Reading a Minibinder Interface on a Dodecin Domain-Containing Protein

How does a small three-helix protein hold on to its target, and which side chains does the grip depend on? The target is a dodecin domain-containing protein, and the binder is a minibinder of 85 residues. Every structure and every change in binding described here is computed; none is measured.

Target sequence: MTAVKVVKVLGTSAESWDDAADEAVREASKTIDDIRGVEVEDQTAKVEDGEVTEYRATVEVAFPVHEEQHAQ

Starting binder sequence: MSEEFDEDDEEWAEYFKERFEQLIEEHEELGEAVKKSKNPRAKEKYDRFQEILEAAKETDDKTILARLLVKGQVLARQIKALIES

Backbone model:
């Protein structure tokens, strides 16, 4: 049985929210070797002068951790 | 001693397969609604959703599957918003 850690990763894209979510997972994969689960939490946008300039997606990324001994 | 296949990797793969099965069901349910709506923006996203599901069948790479899964989740939500408005 393995503990699972969950982190929130923000991805961005000039094109779309699905590309923003993709970017979040891509960035997470650079430091997490064994992504076990993903869930899109939030979708927002940056707007300037009445135009969307940045799509943002927050993704919860779950991955297993080995139970290293730490203080209780 | 384990006479059966070790299920550690299978446990992970089963988790992702369950998530994608949910997306497949959602895609099928949305298909009729998208067709009836005749909304070209919903149709465009539905086509991308289909591409995501097809790509997922072609790989076992964990990272690629995770990226496809989040894209599918976003697309499904967007399609629902377009046809339920």
């Amino acid at each position: 049985m393995t503990a699972v850690k969950v982190v929130k990763v923000l991805g961005t894209s000039a094109e779309s929210w699905d590309d923003a979510a993709d970017e979040a997972v891509r960035e997470a994969s650079k430091t997490i070797d064994d992504i076990r689960g993903v869930e899109v939490e939030d979708q927002t946008a940056k707007v300037e002068d009445g135009e969307v300039t940045e799509y943002r997606a927050t993704v919860e990324v779950a991955f297993p951790v080995h139970e290293e001994q730490h203080a209780q | 001693m384990s006479e059966e296949f070790d299920e550690d990797d299978e446990e992970w793969a089963e988790y992702f397969k369950e998530r994608f099965e949910q997306l497949i069901e959602e895609h099928e349910e949305l298909g009729e609604a998208v067709k009836k709506s005749k909304n070209p923006r919903a149709k465009e996203k539905y086509d991308r959703f289909q591409e995501i599901l097809e790509a997922a069948k072609e790989t076992d790479d964990k990272t690629i599957l995770a990226r496809l899964l989040v894209k599918g989740q976003v697309l499904a939500r967007q399609i629902k918003a377009l046809i339920e408005s």

How does the starting design sit? Its helix 3 lies across a target helix and the neighboring strands. Binder Val70 is near the center, touching target Ala21, Val25, Val38, Val40 and Val59. Binder Val74 reaches target Trp17, Asp18, Val40 and Gln43, while binder Gln73 and Arg77 hydrogen-bond to the backbone of target Val40. Around this patch, binder Arg48, Lys62, Arg67 and Lys71 pair with target acids. Helix 1 adds binder Trp12 against target Arg36 and binder Tyr15 against target Gly37. This design is the first parent sequence, and each candidate is compared with the parent of its moment.

What happens when helix 3 takes the candidate p.Lys62Tyr/p.Leu75Arg?

Prediction: the candidate is predicted to weaken binding, so the parent sequence stays. Binder Lys62 pairs with target Asp34, whereas Tyr62 only grazes target Ile35. Arg75 keeps Leu75's contact with target Asp18 and adds a salt bridge, but binder Arg48 loses its own salt bridge there and Lys71 loses its pairing with target Asp19. One inference is that the new charge contact doesn't repay those losses.

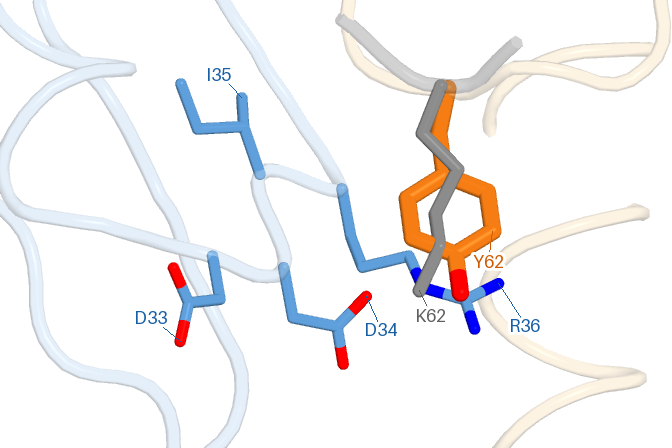
Close-up of p.Lys62Tyr, with the old side chain gray, the new one orange, and target residues Asp33, Asp34, Ile35 and Arg36 blue. In every panel, a dashed line is a polar contact in that particular model; only those that persist from model to model count as bonds in the text.

Now try p.Thr63Ile/p.Lys71Arg, also on helix 3. Does a bulkier residue beside a different basic one change much?

Prediction: the candidate is tolerated, with binding modelled as about unchanged, and the parent sequence is kept. Binder Thr63 lightly meets target Val25 and Ser29; Ile63 makes fuller contact with Ser29 and Ile35. Binder Lys71 pairs with target Asp19, while Arg71 pairs with Asp18, Asp19 and Asp22. Arginine keeps the positive charge that suits this acidic stretch, though the added contacts bring no clear predicted gain.

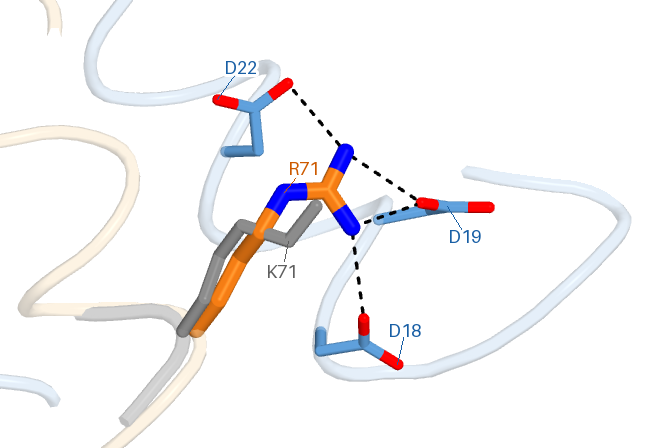
Close-up of p.Lys71Arg beside target residues Asp18, Asp19 and Asp22.

Can helix 3 give up two basic residues at once, in p.Lys62Leu/p.Arg77Phe?

Prediction: the candidate is predicted to be strongly damaging, and the parent sequence stays. Binder Lys62 pairs with target Asp34, and binder Arg77 touches target Val40 and hydrogen-bonds to its backbone. The model gives no reliable placement for the replacements, so their contacts can't be read. Both edits remove a positive charge, and losing these polar links is a plausible reason; the pair alone doesn't show which loss matters more.

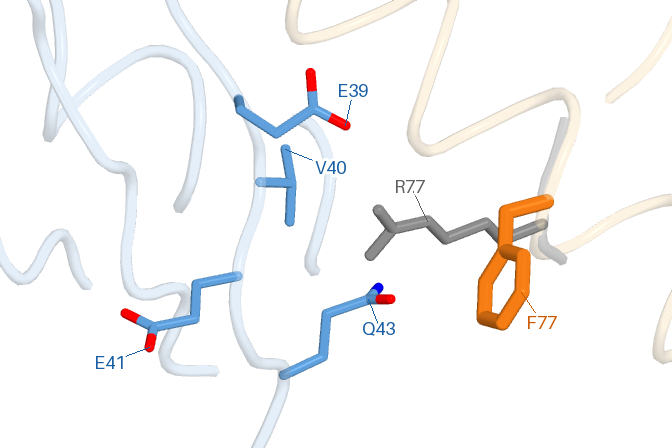
Close-up of p.Arg77Phe, laid onto the earlier design's pose, near target residues Glu39, Val40, Glu41 and Gln43.

Suppose Leu62 returns with a different partner, on helix 1: p.Trp12Thr/p.Lys62Leu. What now?

Prediction: the modelled interface improves, and this candidate becomes the parent sequence. Thr12 keeps Trp12's contact with target Arg36. Leu62 has no steady target contact, so the salt bridge from Lys62 to target Asp34 is gone, but binder Glu11 now pairs with Arg36. That opposite-charge pairing may help offset the loss. Since Leu62 is acceptable in this company, suspicion in the previous candidate shifts toward Phe77, without proof.

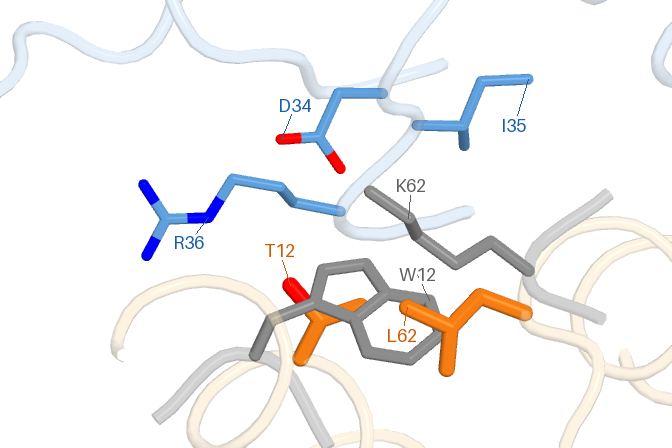
Close-up of p.Trp12Thr/p.Lys62Leu near target residues Asp34, Ile35 and Arg36.

What does helix 3 lose or gain with p.Arg67Met/p.Gln78Asn?

Prediction: binding is predicted to weaken, and the parent sequence remains. Met67 still touches target Asp22, Val25 and Arg26, as Arg67 does, but the salt bridge with Asp22 disappears. Gln78 rests against target Trp17; the shorter Asn78 has only slight contact with Trp17 and Gln43. Methionine carries no charge, so the lost pairing with Asp22 is a likely contributor, alongside the thinner contact at 78.

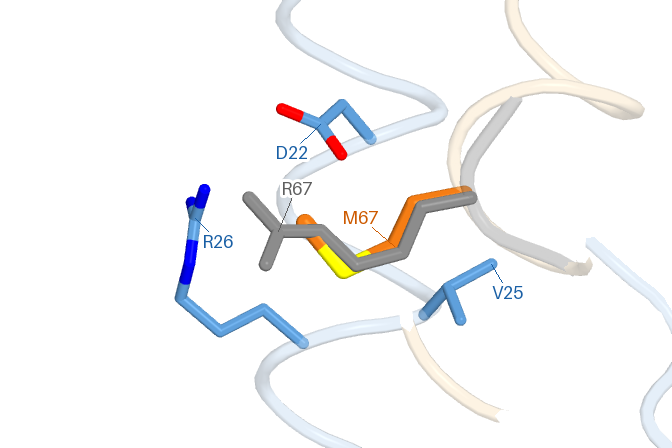
Close-up of p.Arg67Met near target residues Asp22, Val25 and Arg26.

Next, helix 1 and helix 2 change together: p.Glu11Asp/p.Tyr15Asn/p.Arg19Ser/p.Arg48Tyr. Will the edge of the interface absorb this?

Prediction: the candidate is predicted to be severely damaging, and it is set aside. In the parent sequence, binder Glu11 pairs with target Arg36, Arg19 with target Glu39, and Arg48 with target Asp18, while Tyr15 lightly meets Arg36 and Gly37. None of the new side chains has a dependable modelled position. Ser19 and Tyr48 lack the positive charges that faced target acids, which may explain part of the drop.

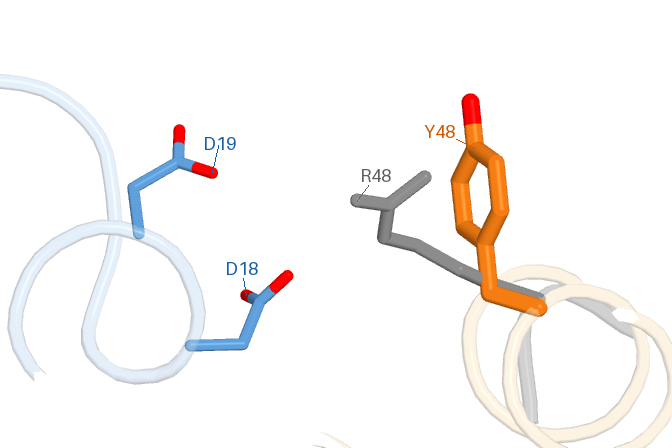
Close-up of p.Arg48Tyr, laid onto the earlier design's pose, near target residues Asp18 and Asp19.

What if the edits span all three helices, as in p.Glu11Leu/p.Phe16Ala/p.Arg48Lys/p.Val74Ile?

Prediction: the modelled interface deteriorates sharply, and the parent sequence stays. Binder Glu11 pairs with target Arg36, Phe16 covers Arg36 and Gly37, Arg48 pairs with target Asp18, and Val74 meets target Trp17, Asp18, Val40 and Gln43. The replacements can't be placed with confidence. Leu11 loses a charge and Ala16 loses an aromatic ring, both plausible costs, but no single edit can be blamed.

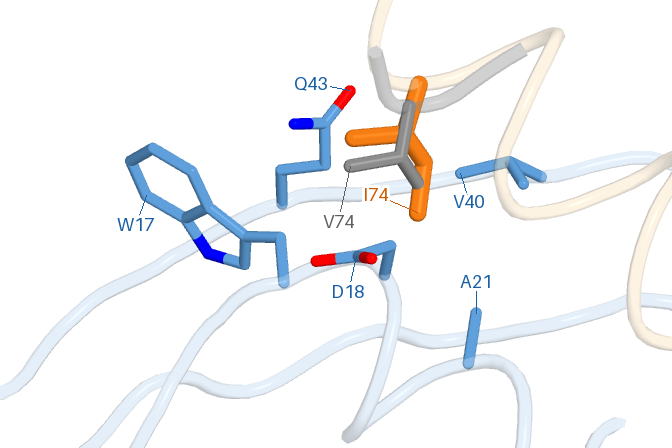
Close-up of p.Val74Ile near target residues Trp17, Asp18, Ala21, Val40 and Gln43.

Can two of helix 3's contact residues become p.Arg67His/p.Val74Asn?

Prediction: this is predicted to be highly damaging, and the candidate is dropped. Binder Arg67 pairs with target Asp22 and lies along Val25 and Arg26; Val74 contacts target Trp17, Asp18, Val40 and Gln43. No trustworthy contacts can be assigned to His67 or Asn74. Asparagine is polar where valine is nonpolar, and histidine is usually less positively charged than arginine, so either change could contribute.

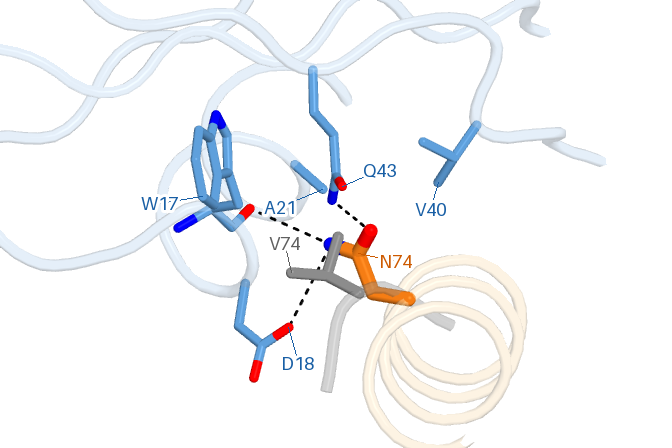
Close-up of p.Val74Asn near target residues Trp17, Asp18, Ala21, Val40 and Gln43.

How about a charge on helix 1 and a slightly larger nonpolar residue on helix 3, p.Phe16Arg/p.Val70Ile?

Prediction: binding is predicted to weaken greatly, and the parent sequence stays. Phe16 touches target Arg36 and Gly37; Arg16 instead meets Ile35 and hydrogen-bonds to its backbone. Ile70 keeps all of Val70's target contacts and adds Glu39, yet binder Ala66 loses target Val38, Gln73 loses contact with Val40, and Val74 loses Gln43. Placing a positive charge near Arg36 may be unfavorable, but the contacts don't separate the two edits.

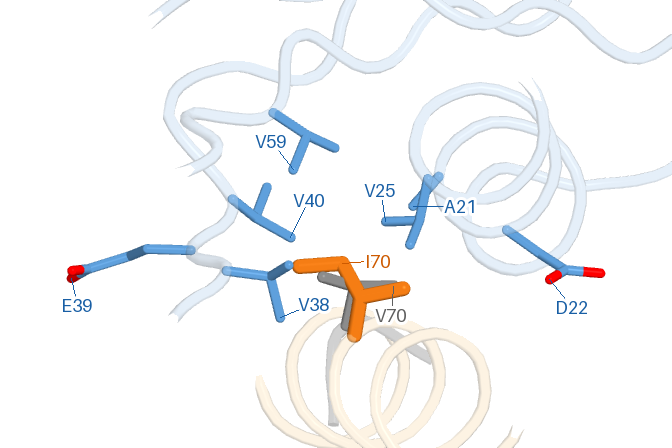
Close-up of p.Val70Ile near target residues Ala21, Asp22, Val25, Val38, Glu39, Val40 and Val59.

Does p.Glu11Asp/p.Arg77Glu, one edit on helix 1 and one on helix 3, leave the binder where it was?

Prediction: the modelled interface deteriorates, and the parent sequence is retained. The binder also settles in a different pose. Glu11's salt bridge with target Arg36 gives way to slight contact between Asp11 and target Arg56. Arg77, which hydrogen-bonds to target Val40's backbone, becomes a glutamate that pairs with target Lys5. Opposite charges make that new pairing reasonable, but it belongs to another arrangement that is predicted to bind less well.

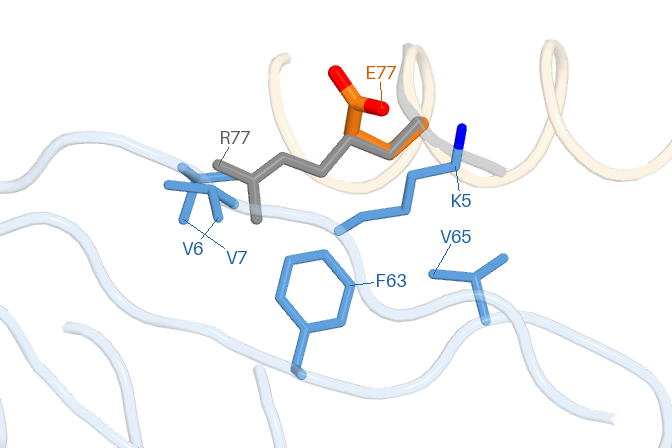
Close-up of p.Arg77Glu, with the old binder laid onto the new pose, near target residues Lys5, Val6, Val7, Phe63 and Val65.

What follows when helix 3 changes its basic pair to p.Arg67Asn/p.Lys71Glu?

Prediction: the candidate is predicted to be severely damaging, and the parent sequence remains. Binder Arg67 pairs with target Asp22, and Lys71 pairs with target Asp19 while touching Asp18 and Asp22. The new side chains lack a reliable placement. Asn67 is neutral and Glu71 is negative, so lost attraction and added repulsion near the target's acids form a likely explanation for the pair.

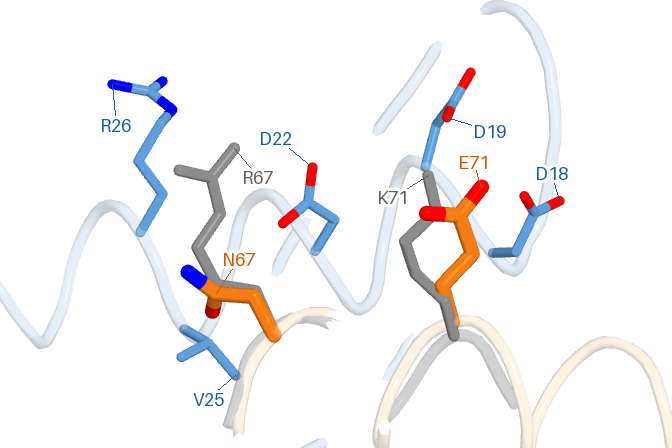
Close-up of p.Arg67Asn/p.Lys71Glu, laid onto the earlier design's pose, near target residues Asp18, Asp19, Asp22, Val25 and Arg26.

Consider helix 1 and much of helix 3 together: p.Phe16Trp/p.Val70Ala/p.Gln73Met/p.Gln78Ile. Is a mostly nonpolar replacement set enough?

Prediction: binding is predicted to fall heavily, and the candidate isn't carried forward. Phe16 covers target Arg36 and Gly37, Val70 fills the central patch, Gln73 hydrogen-bonds to target Val40's backbone, and Gln78 rests against target Trp17. The new contacts remain unresolved. Ala70 is smaller than valine, and Met73 can't replace glutamine's side-chain hydrogen bond, so both are possible costs.

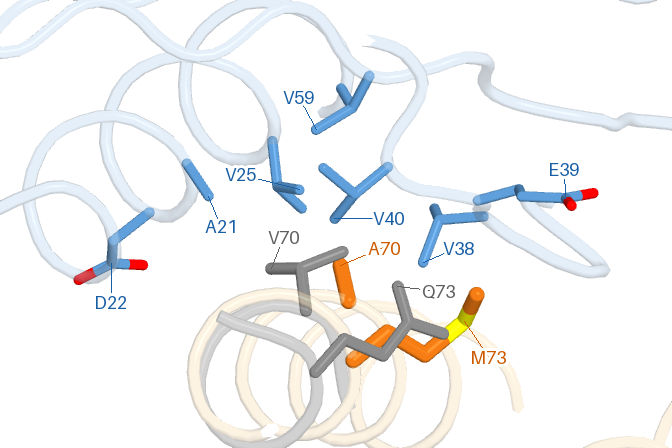
Close-up of p.Val70Ala/p.Gln73Met near target residues Ala21, Asp22, Val25, Val38, Glu39, Val40 and Val59.

Arg71 comes back on helix 3, now with a new neighbor: p.Lys71Arg/p.Gln78Thr. Does the company matter?

Prediction: the candidate is predicted to be advantageous, and it becomes the parent sequence. Lys71 pairs with target Asp19; Arg71 pairs with Asp18, Asp19 and Asp22. Thr78 has lighter contact with target Trp17 than Gln78 but also brushes Gln43, and binder Glu11 loses its salt bridge with target Arg36. The wider acidic pairing may help, yet Arg71 brought no clear gain beside Ile63, so the credit stays shared.

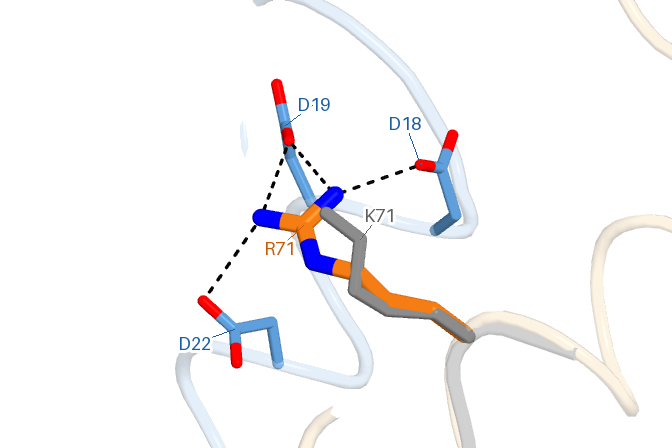
Close-up of p.Lys71Arg near target residues Asp18, Asp19 and Asp22.

Could the middle of helix 3 accept p.Arg67Met/p.Val70Lys?

Prediction: the candidate is predicted to be very damaging, and the parent sequence stays. Arg67 pairs with target Asp22, while Val70 contacts target Ala21, Val25, Val38, Val40 and Val59. Neither replacement is placed reliably. Lysine brings a charge to a largely nonpolar patch, and methionine removes one beside an acid; both mismatches may contribute.

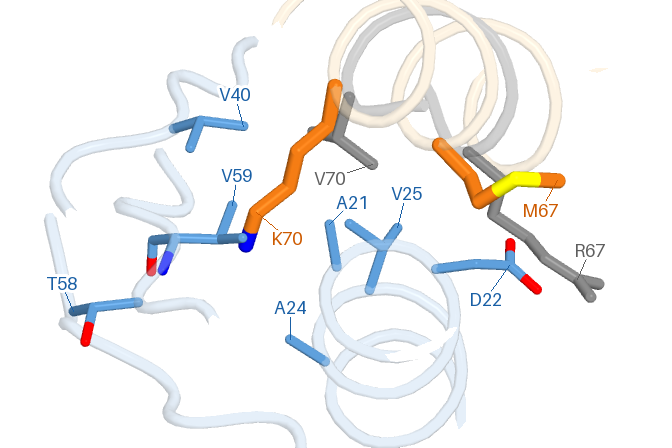
Close-up of p.Arg67Met/p.Val70Lys, laid onto the earlier design's pose, near target residues Ala21, Asp22, Ala24, Val25, Val40, Thr58 and Val59.

Would more aromatic surface help, with p.Asp8Tyr on helix 1 and Trp on helix 3: p.Asp8Tyr/p.Val74Trp?

Prediction: the modelled interface deteriorates greatly, so the parent sequence is kept. Asp8 only lightly meets target Arg36, whereas Val74 contacts target Trp17, Asp18, Val40 and Gln43. The new contacts are uncertain. Tryptophan is far larger than valine and may not fit that site, although the loss of Asp8's negative charge can't be excluded.

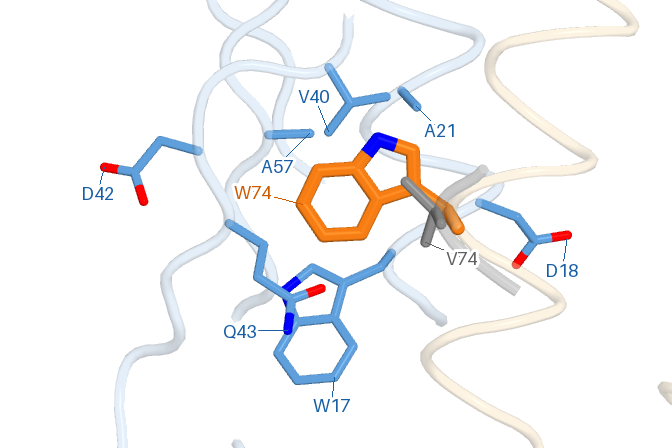
Close-up of p.Val74Trp near target residues Trp17, Asp18, Ala21, Val40, Asp42, Gln43 and Ala57.

What about charges at both places, p.Tyr15Lys on helix 1 with Glu on helix 3: p.Tyr15Lys/p.Val74Glu?

Prediction: binding is predicted to weaken severely, and the candidate is set aside. Tyr15 has slight contact with target Arg36; Val74 touches target Trp17, Asp18, Val40 and Gln43. The model doesn't settle the new side chains. Lys15 would share Arg36's positive charge and Glu74 would share Asp18's negative charge, so repulsion is a reasonable inference.

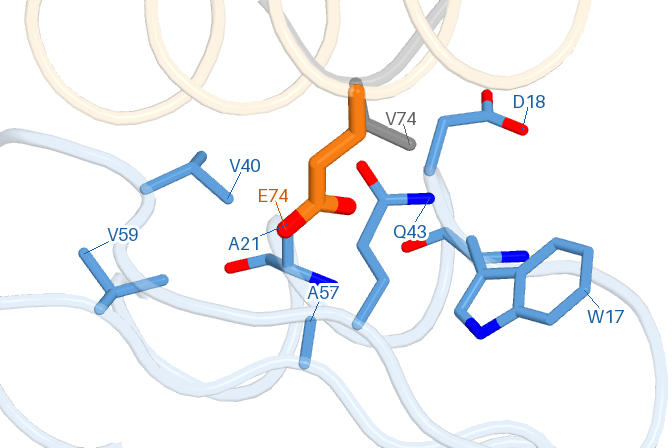
Close-up of p.Val74Glu, laid onto the earlier design's pose, near target residues Trp17, Asp18, Ala21, Val40, Gln43, Ala57 and Val59.

Is a smaller hydroxyl residue on helix 1 compatible with an acid on helix 3, in p.Thr12Ser/p.Leu75Glu?

Prediction: the candidate is predicted to be damaging, and the parent sequence remains. Ser12 exchanges Thr12's contact with target Arg36 for a hydrogen bond to that residue. Leu75 lies against target Asp18, but Glu75 puts a like charge close to it. That repulsion is a plausible cost, though Ser12 may also play a part.

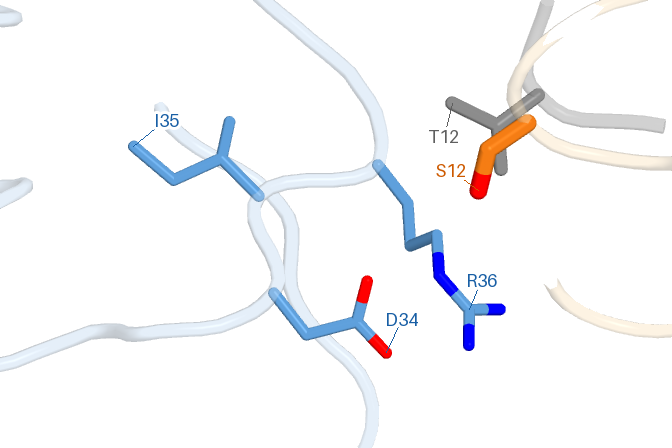
Close-up of p.Thr12Ser near target residues Asp34, Ile35 and Arg36.

Can helix 1 and the end of helix 3 be reworked as p.Phe16Tyr/p.Val74Ala/p.Leu75Asn/p.Thr78Asn?

Prediction: the candidate is tolerated, with no clear change in modelled binding, and the parent sequence stays. Tyr16 keeps Phe16's contacts with target Arg36 and Gly37 and adds hydrogen bonds to the backbone of Ile35 and Gly37. Ala74 keeps target Trp17 and Asp18 but gives up Val40 and Gln43. Asn75 still meets Asp18, Asn78 contacts Trp17 more fully, and binder Arg77 gains Gln43. These gains and losses may roughly balance.

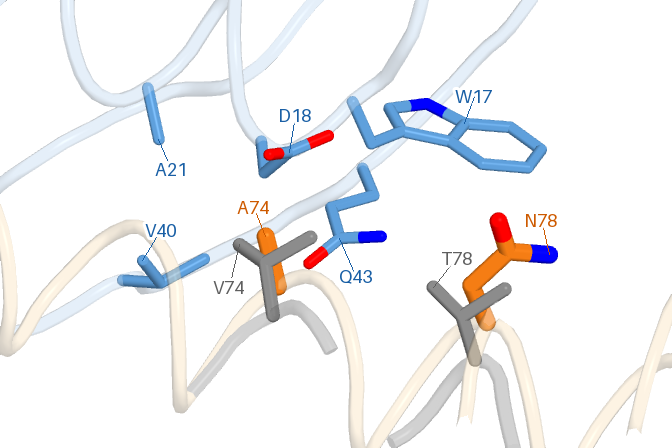
Close-up of p.Val74Ala/p.Thr78Asn near target residues Trp17, Asp18, Ala21, Val40 and Gln43.

Finally, what does p.Lys36Ala/p.Thr63Leu/p.Val74Ala/p.Arg77Lys do, with its first edit on helix 1 and the others on helix 3?

Prediction: the candidate is predicted to strengthen binding, and it becomes the parent sequence. Position 36 has no steady target contact before or after. Leu63 touches target Ser29 more fully than Thr63, and Ala74 keeps Trp17 and Asp18 while losing Val40 and Gln43. Lys77 gives up Arg77's hydrogen bond to Val40's backbone but still meets Val40 and gains Gln43; binder Thr78 now rests against Trp17. Binder Asp9 comes near target Asp34, a possible cost. The redistributed contacts may favor the set, but don't single out an edit.

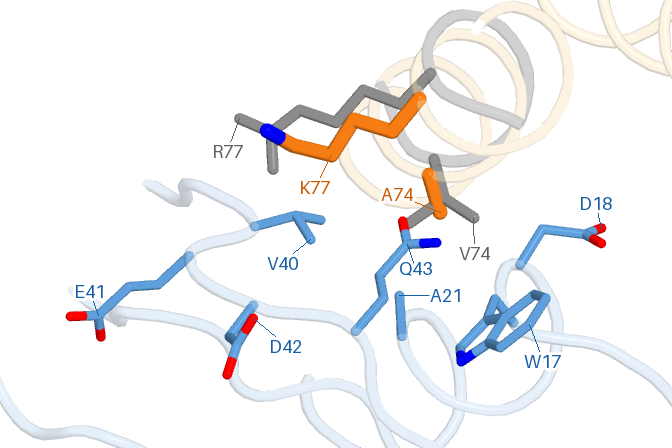
Close-up of p.Val74Ala/p.Arg77Lys near target residues Trp17, Asp18, Ala21, Val40, Glu41, Asp42 and Gln43.

This last parent sequence is the overall best, with a large predicted improvement over the starting design and a confidently modelled interface.

Final binder sequence: MSEEFDEDDEETAEYFKERFEQLIEEHEELGEAVKASKNPRAKEKYDRFQEILEAAKETDDLLILARLLVRGQALAKTIKALIES

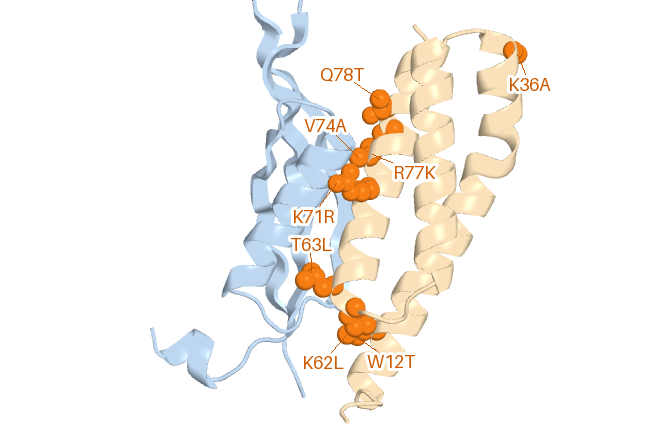
The whole final complex, with the target pale blue, the binder pale orange, and side chains that differ from the start shown as orange spheres.

What, then, does this target want from a binder? The predictions favor a nonpolar center on helix 3, with Val70 against target Ala21, Val25, Val38 and Val40. Every replacement tried there, whether Ile, Ala or Lys, belongs to a strongly damaging set, though never alone. At 74, Ala appears in a tolerated set and an advantageous one, while Ile, Asn, Trp and Glu appear only in strongly damaging company. A small nonpolar residue is the safer choice there.

Beside that center, the predictions favor positive charge facing target Asp18, Asp19 and Asp22: Arg67, Arg71 and, from helix 2, Arg48. Avoid acid at 71 and be wary of neutral residues at 67, remembering that their effects aren't isolated. At 77, Lys works in the final set, while Phe and Glu accompany losses. Gln73 merits keeping for its hydrogen bond to target Val40's backbone, though its only replacement came in a crowded set.

On helix 1, an aromatic residue at 16 suits target Arg36 and Gly37: Phe is retained and Tyr is tolerated in company, but Trp isn't supported. Thr12 also meets Arg36, and Arg19 pairs with target Glu39. Position 62 needs no salt bridge in the best design, and position 78 accepts Thr. Above all, the predictions favor matching charge at the rim and keeping charge out of the nonpolar center, with contacts judged together rather than counted one by one.